The starting design is a 70-residue minibinder that lays its first strand and its helix against an AMP-dependent synthetase/ligase from Cupriavidus. The structures and binding outcomes here are all computed predictions, not assay measurements.

Target: MTETLPHAVWIESSGHAAAAMLEVGAHLAIFDGHFPATPIVPGVAQVDWAMALAPQRLPVPPRERFARLDVLKFQGIIRPGARVRLDLEWQPEKLALAFRLSSASGPHASGRIVFRSEHD

Starting binder: ERAYFIVLFEDLDDDNFRVTLDDGSTVVVPKDRLYEMLRKYFALPADERELIERLTLADGETVVVRVSLR

Predicted complex (target, then binder):
């Protein structure tokens, strides 16, 4: 099993905003190591998922240009089998991708991923 | 020396994250240090995305961490 991204079904895409429903399958590779006795999605994976999925709908720089995170919050654990909504907004003036993960049980995560400019 | 996975990290103050490790303990890491590590991680080729890093804590001690999607 080498699948590292959840299955995503895009449900909205307009301008610089997009939303997808993610199926966090128990087969995902993240759960092989995270964590014995307590499978959960670690915070770095949630950030990585936002950067990996966003280019399918938004003009986000490649993840190699990652610089920092602003206003990061992890509010609810994501477990195997979860169905979560990913909301994305590209903010070109800030070189930033705002993301939010939520489900029927409430908010799971939010933050703003800031990229470096290509010439920095 | 054991390598820890990072569970979560959250703002502690303007300059630091509180980082939760996979044994349930927490450590305080300067934000610039965590960002430096994440920049290295996100620059790795997708098929080889695993980083083992000695992370300097706010108190000057170190911890070895592993970051991966597995």
């Amino acid at each position: 099993m080498t699948e590292t991204l959840p299955h995503a079904v895009w449900i909205e895409s307009s301008g610089h905003a997009a939303a997808a429903m993610l199926e966090v399958g128990a087969h995902l590779a993240i759960f092989d190591g995270h964590f014995p006795a307590t499978p959960i999605v670690p915070g770095v994976a949630q950030v990585d998922w936002a950067m990996a999925l966003a280019p399918q709908r938004l003009p986000v720089p490649p993840r190699e240009r990652f610089a920092r995170l602003d206003v990061l919050k992890f509010q609810g654990i994501i477990r195997p089998g979860a169905r979560v909504r990913l909301d994305l907004e590209w903010q070109p003036e800030k070189l930033a991708l705002a993301f939010r993960l939520s489900s029927a049980s409430g908010p799971h995560a939010s933050g703003r991923i800031v990229f470096r400019s290509e010439h920095d | 020396e054991r390598a820890y996975f990072i569970v979560l990290f959250e703002d502690l103050d303007d300059d630091n994250f509180r980082v939760t490790l996979d044994d349930g303990s927490t450590v305080v890491v300067p934000k610039d240090r965590l960002y430096e590590m994440l920049r290295k991680y996100f620059a790795l080729p997708a098929d080889e995305r695993e980083l083992i890093e000695r992370l300097t804590l706010a108190d000057g001690e170190t911890v070895v961490v592993r970051v991966s999607l597995r």

The binder's strand (V7, L8, F9) runs across target F35, G43, L72 and F74. Its helix (Y35, L38, R39, Y41, F42) covers target V44, M51 and F66 through L69, and its tail (L69, R70) reaches target I30 and H34. Substitutions always refer to the binder.

Mutant F9L/Y35N is predicted to be on par with the starting design, which stays. On the strand, L9 keeps target L72 but gives up target L69 and F74. On the helix, N35 preserves the tyrosine's hydrogen bond to the target L69 backbone. New hydrogen bonds from binder D11 may offset the lost packing.

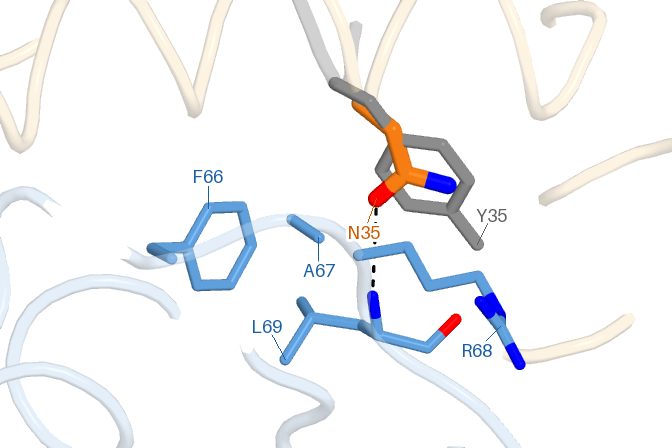
Y35N beside target R68 and L69, with the old side chain gray, the new one orange and target residues blue. Only one of the repeated predictions is pictured each time, with dashes for its possible hydrogen bonds; only those that persist from model to model count as bonds in the text.

From what the model says, L38M/Y41G likely diminishes binding greatly. M38 adds target L69 to the leucine's contacts, but G41 no longer touches target V44, and the pose shifts. Glycine may both strip away packing and loosen the helix.

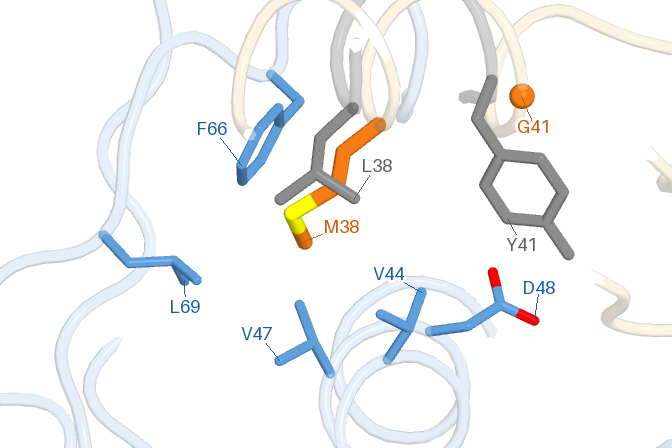
L38M/Y41G with target V44, F66 and L69.

I6V/F42S appears in the model to impair binding severely. Position 6 only grazes the target either way. Binder F42, however, lies against target V47, D48, M51, R63 and F66, and serine keeps only F66, probably leaving a largely greasy patch uncovered.

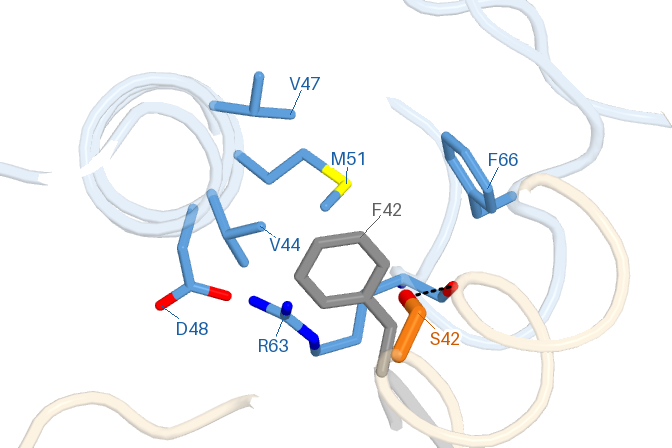
F42S with target V47, M51 and F66.

Relative to the starting design, L8E/F9Y makes the predicted interaction much weaker. E8 still touches target F74, and Y9 adds target V44, so lost contacts don't explain it. Putting a charge and a hydroxyl against nonpolar surface may be the cost.

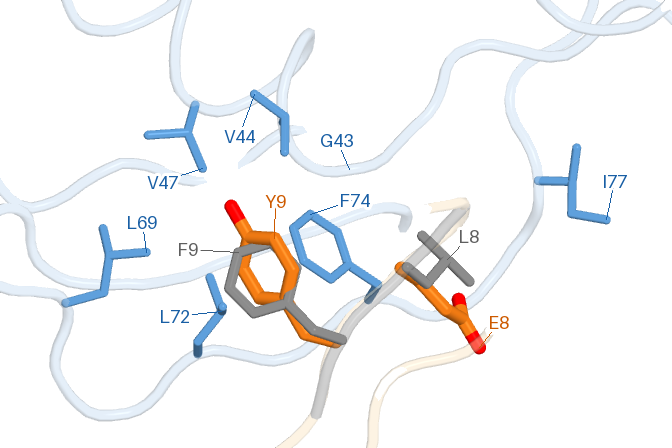
L8E/F9Y with target V44, L72 and F74.

Mutant V7L/L38W is computed to bind far more loosely. L7 keeps its backbone hydrogen bond to target G43 and adds target I40, while W38 trades target V44 for L69. Binder F9 and F42 also lose contacts, suggesting that the added bulk displaces neighbors.

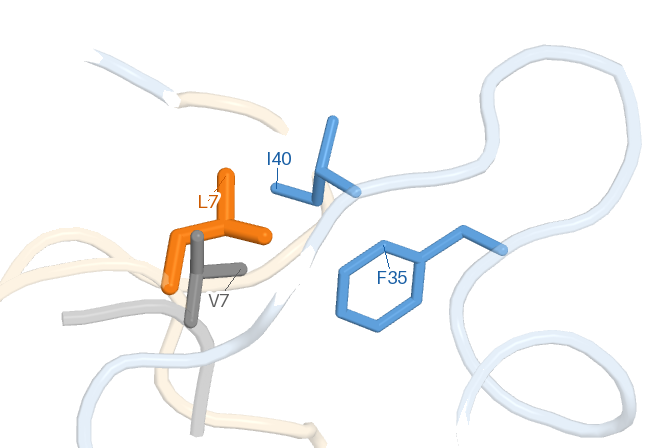
V7L with target F35 and I40.

According to the model, Y35W/L38Y likely reduces binding sharply. W35 moves to target V71, losing the hydrogen bond to target L69, and Y38 leaves target F66 for L72 and F74. Binder V7 loses its bond to target G43, so these larger rings may unseat the strand.

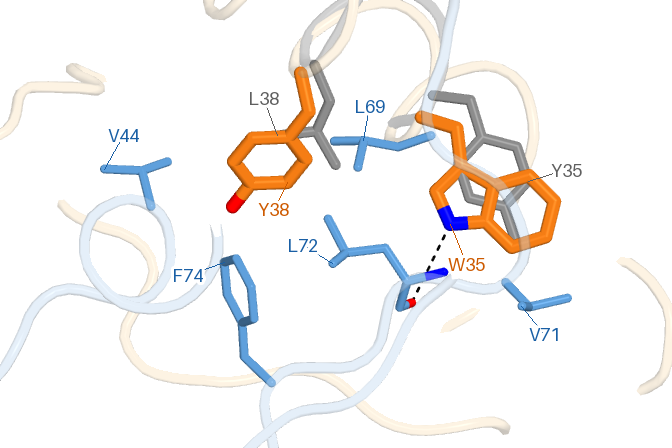
Y35W/L38Y with target L69, V71 and L72, the old binder overlaid on the new pose.

When T20I/L69M is modeled, it appears to enhance binding and becomes the best design so far. Position 20, on the second strand, makes no lasting target contact before or after. M69 keeps the backbone bond to target I30 and trades target T4 for V44. Flexible methionine may fit better here, though I20 could help indirectly by favoring the strand.

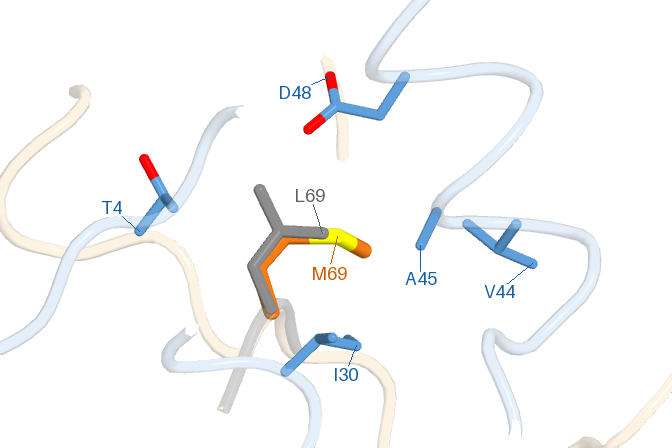
L69M with target T4, I30 and V44.

Against this new best, D11Y/A43G makes the predicted interaction neither stronger nor weaker, and is dropped. Where the strand's aspartate only brushed target L72, Y11 packs against target V71 and L72 and hydrogen-bonds to the nearby backbone. Helix position 43 only skims target E64 either way. Extra contacts need not mean a gain.

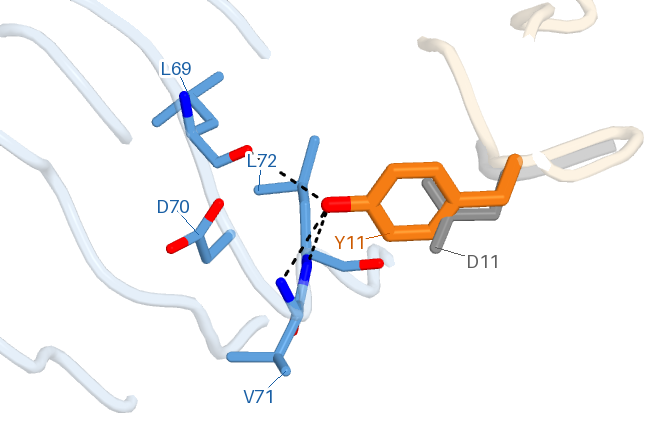
D11Y with target L69, V71 and L72.

Mutant F5Y/L38F is expected to match the best design so far, which stays. In the opening loop, Y5 adds target G33 to H34 and F35. F38 retains both target V44 and F66, which may be why this ring is tolerated.

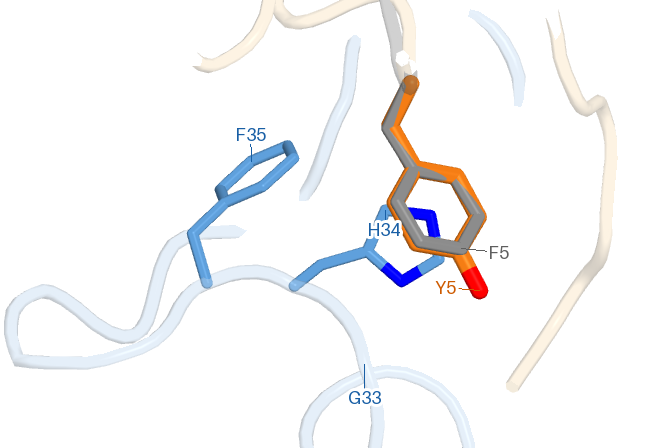
F5Y with target G33, H34 and F35.

The model says I6F/R70W likely diminishes binding a great deal. F6 makes no lasting contact, and W70 merely grazes the target, losing the arginine's hydrogen bonds to target T2 and H34. The pose shifts and binder V7 loses its bond to target G43, perhaps because the tail is no longer anchored.

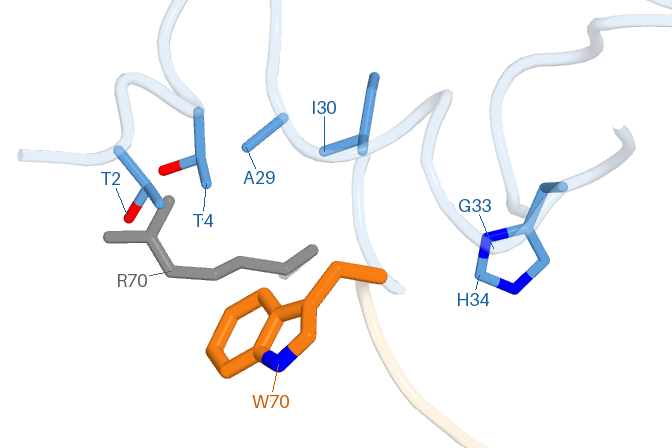
R70W with target T2, I30 and H34.

Modeling F5I/L8F suggests enhanced binding, and it becomes the best design so far, on top of T20I/L69M. I5 keeps target F35 but releases H34. Where L8 touched only target F74, F8 also reaches target I40, P42, G43 and I77. Filling that nonpolar pocket is the likelier source of the gain, though neither substitution is tried alone.

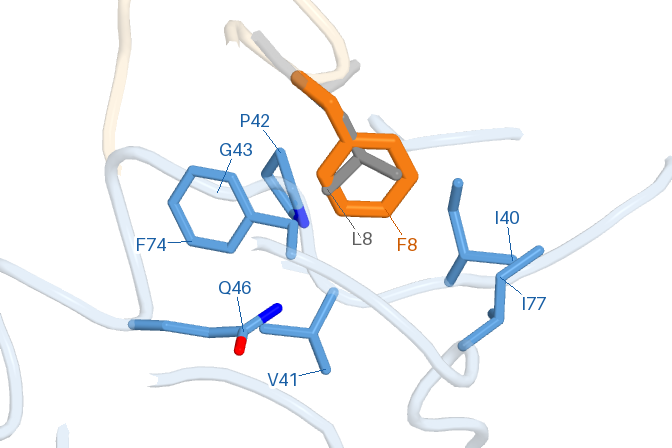
L8F with target I40, P42, F74 and I77.

Relative to the best design so far, M69L/R70V makes the predicted interaction weaker. L69 keeps the methionine's contacts and adds target A45. V70, however, loses the arginine's salt bridge to target D32 and backbone bond to H34, the more obvious cost.

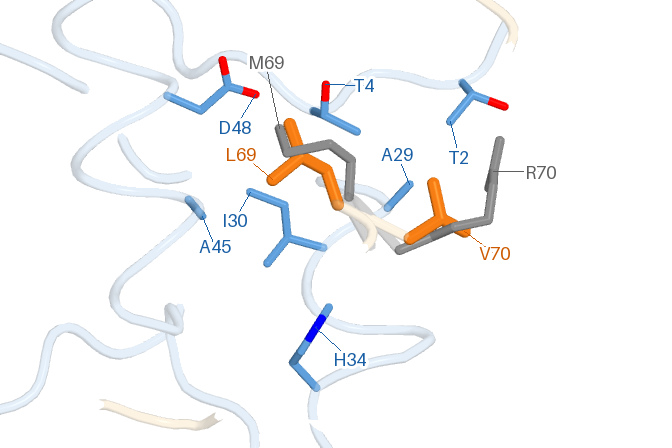
M69L/R70V with target A29, I30, H34 and A45.

Mutant R49H/M69L is computed to bind far more loosely. Binder R49, in a loop, forms a salt bridge with target D48 despite lying near the positive target R63, whereas H49 makes no lasting contact. L69 also loses the backbone bond to target I30. Either loss could matter.

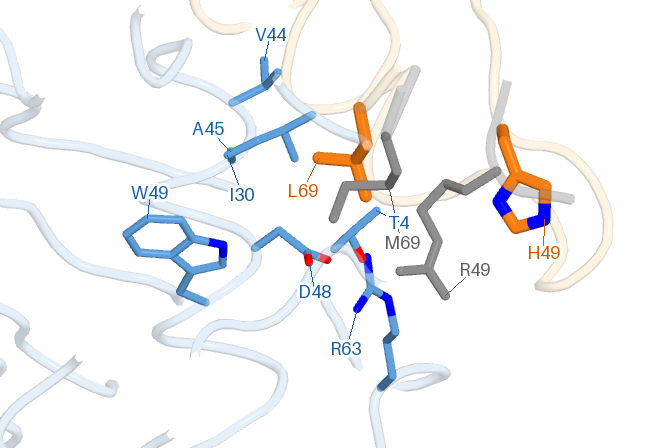
R49H/M69L with target I30, D48 and R63.

Going by the model, Y35N/Y41F likely has no real effect on binding, so it is not kept. N35 again holds the hydrogen bond to the target L69 backbone, and F41 still touches target V44. Neither the ring at 35 nor the hydroxyl at 41 looks essential.

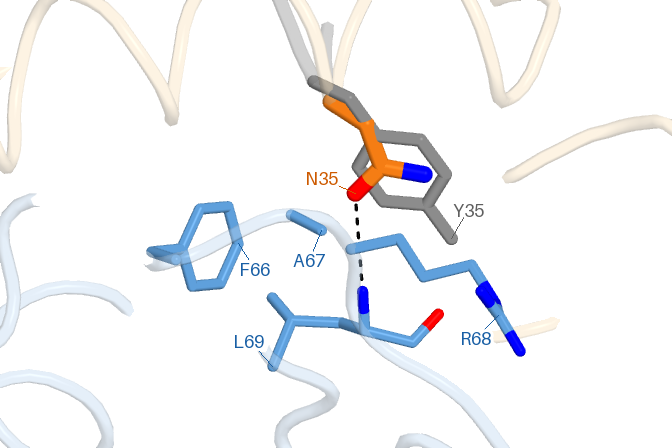
Y35N with target R68 and L69.

In the model, D22E/F42I appears to impair binding. Loop residue E22 touches target F35 just as the aspartate did. I42 keeps target M51 and F66 but loses V44, V47 and D48, so being hydrophobic is probably not enough without the ring's reach.

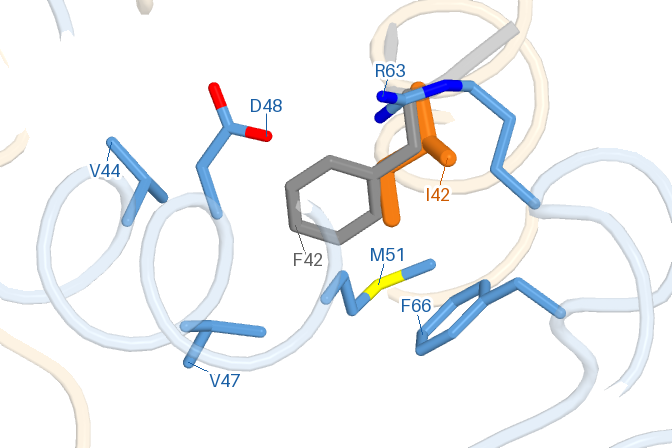
F42I with target V44, V47, M51 and F66.

Compared with the best design so far, V7A/F42N makes the predicted interaction much weaker. A7 still touches target F35 but loses the backbone bond to G43. N42 hydrogen-bonds to target R63 yet gives up V44, V47 and D48. Strand and helix both seem to lose their grip.

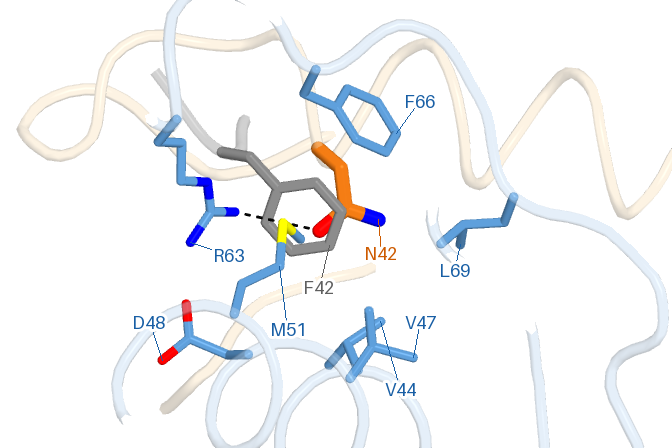
F42N with target V47, M51, R63 and F66.

Mutant F8Y/R39N is also expected to bind far more loosely. Y8 leaves target I40, P42 and G43 and hydrogen-bonds to the target Q75 and G76 backbone, as if its hydroxyl draws it out of the pocket. N39 trades target F66 and A67 for R68 and L69, and binder Y35 moves along too.

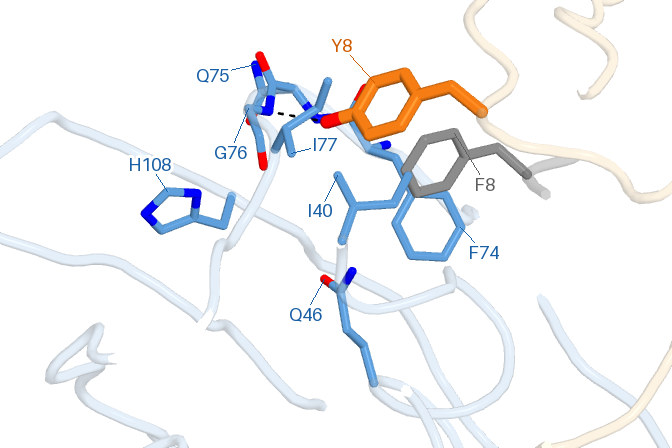
F8Y with target I40, F74, Q75 and G76.

The best design overall carries F5I/L8F/T20I/L69M. It is predicted to bind better than the start, and its interface is modeled with confidence.

Final binder: ERAYIIVFFEDLDDDNFRVILDDGSTVVVPKDRLYEMLRKYFALPADERELIERLTLADGETVVVRVSMR

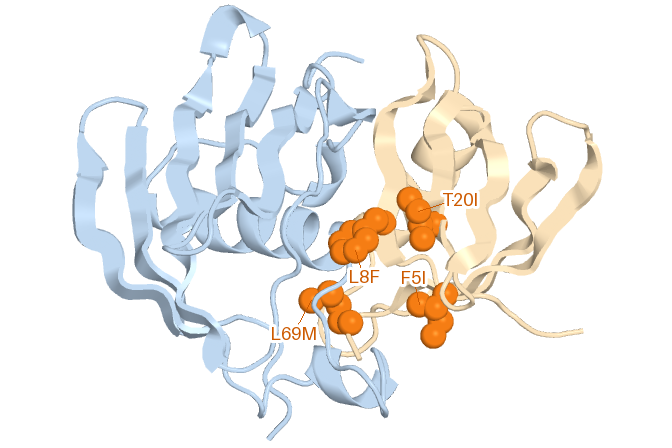
The final complex, target pale blue and binder pale orange, with side chains changed from the start as orange spheres.

Since every mutant pairs substitutions, what this target wants at any one position is an inference. The predictions favor phenylalanine at binder 8, in the pocket between target I40, P42 and F74, and at 42, over target V47, M51 and F66. They favor V7 with its backbone bond to target G43, nonpolar residues at 9, leucine or phenylalanine at 38, and a ring at 41. Position 35 takes tyrosine or asparagine, both bonding to the target L69 backbone, and position 5 is permissive. Around the edges they favor R39 by target A67, R49 by target D48, M69 by target I30 and R70 by target D32.

They disfavor polar groups at 8, smaller residues at 42, glycine at 41, tryptophan at 35, 38 or 70, and changes that break the backbone bonds to target G43 or I30.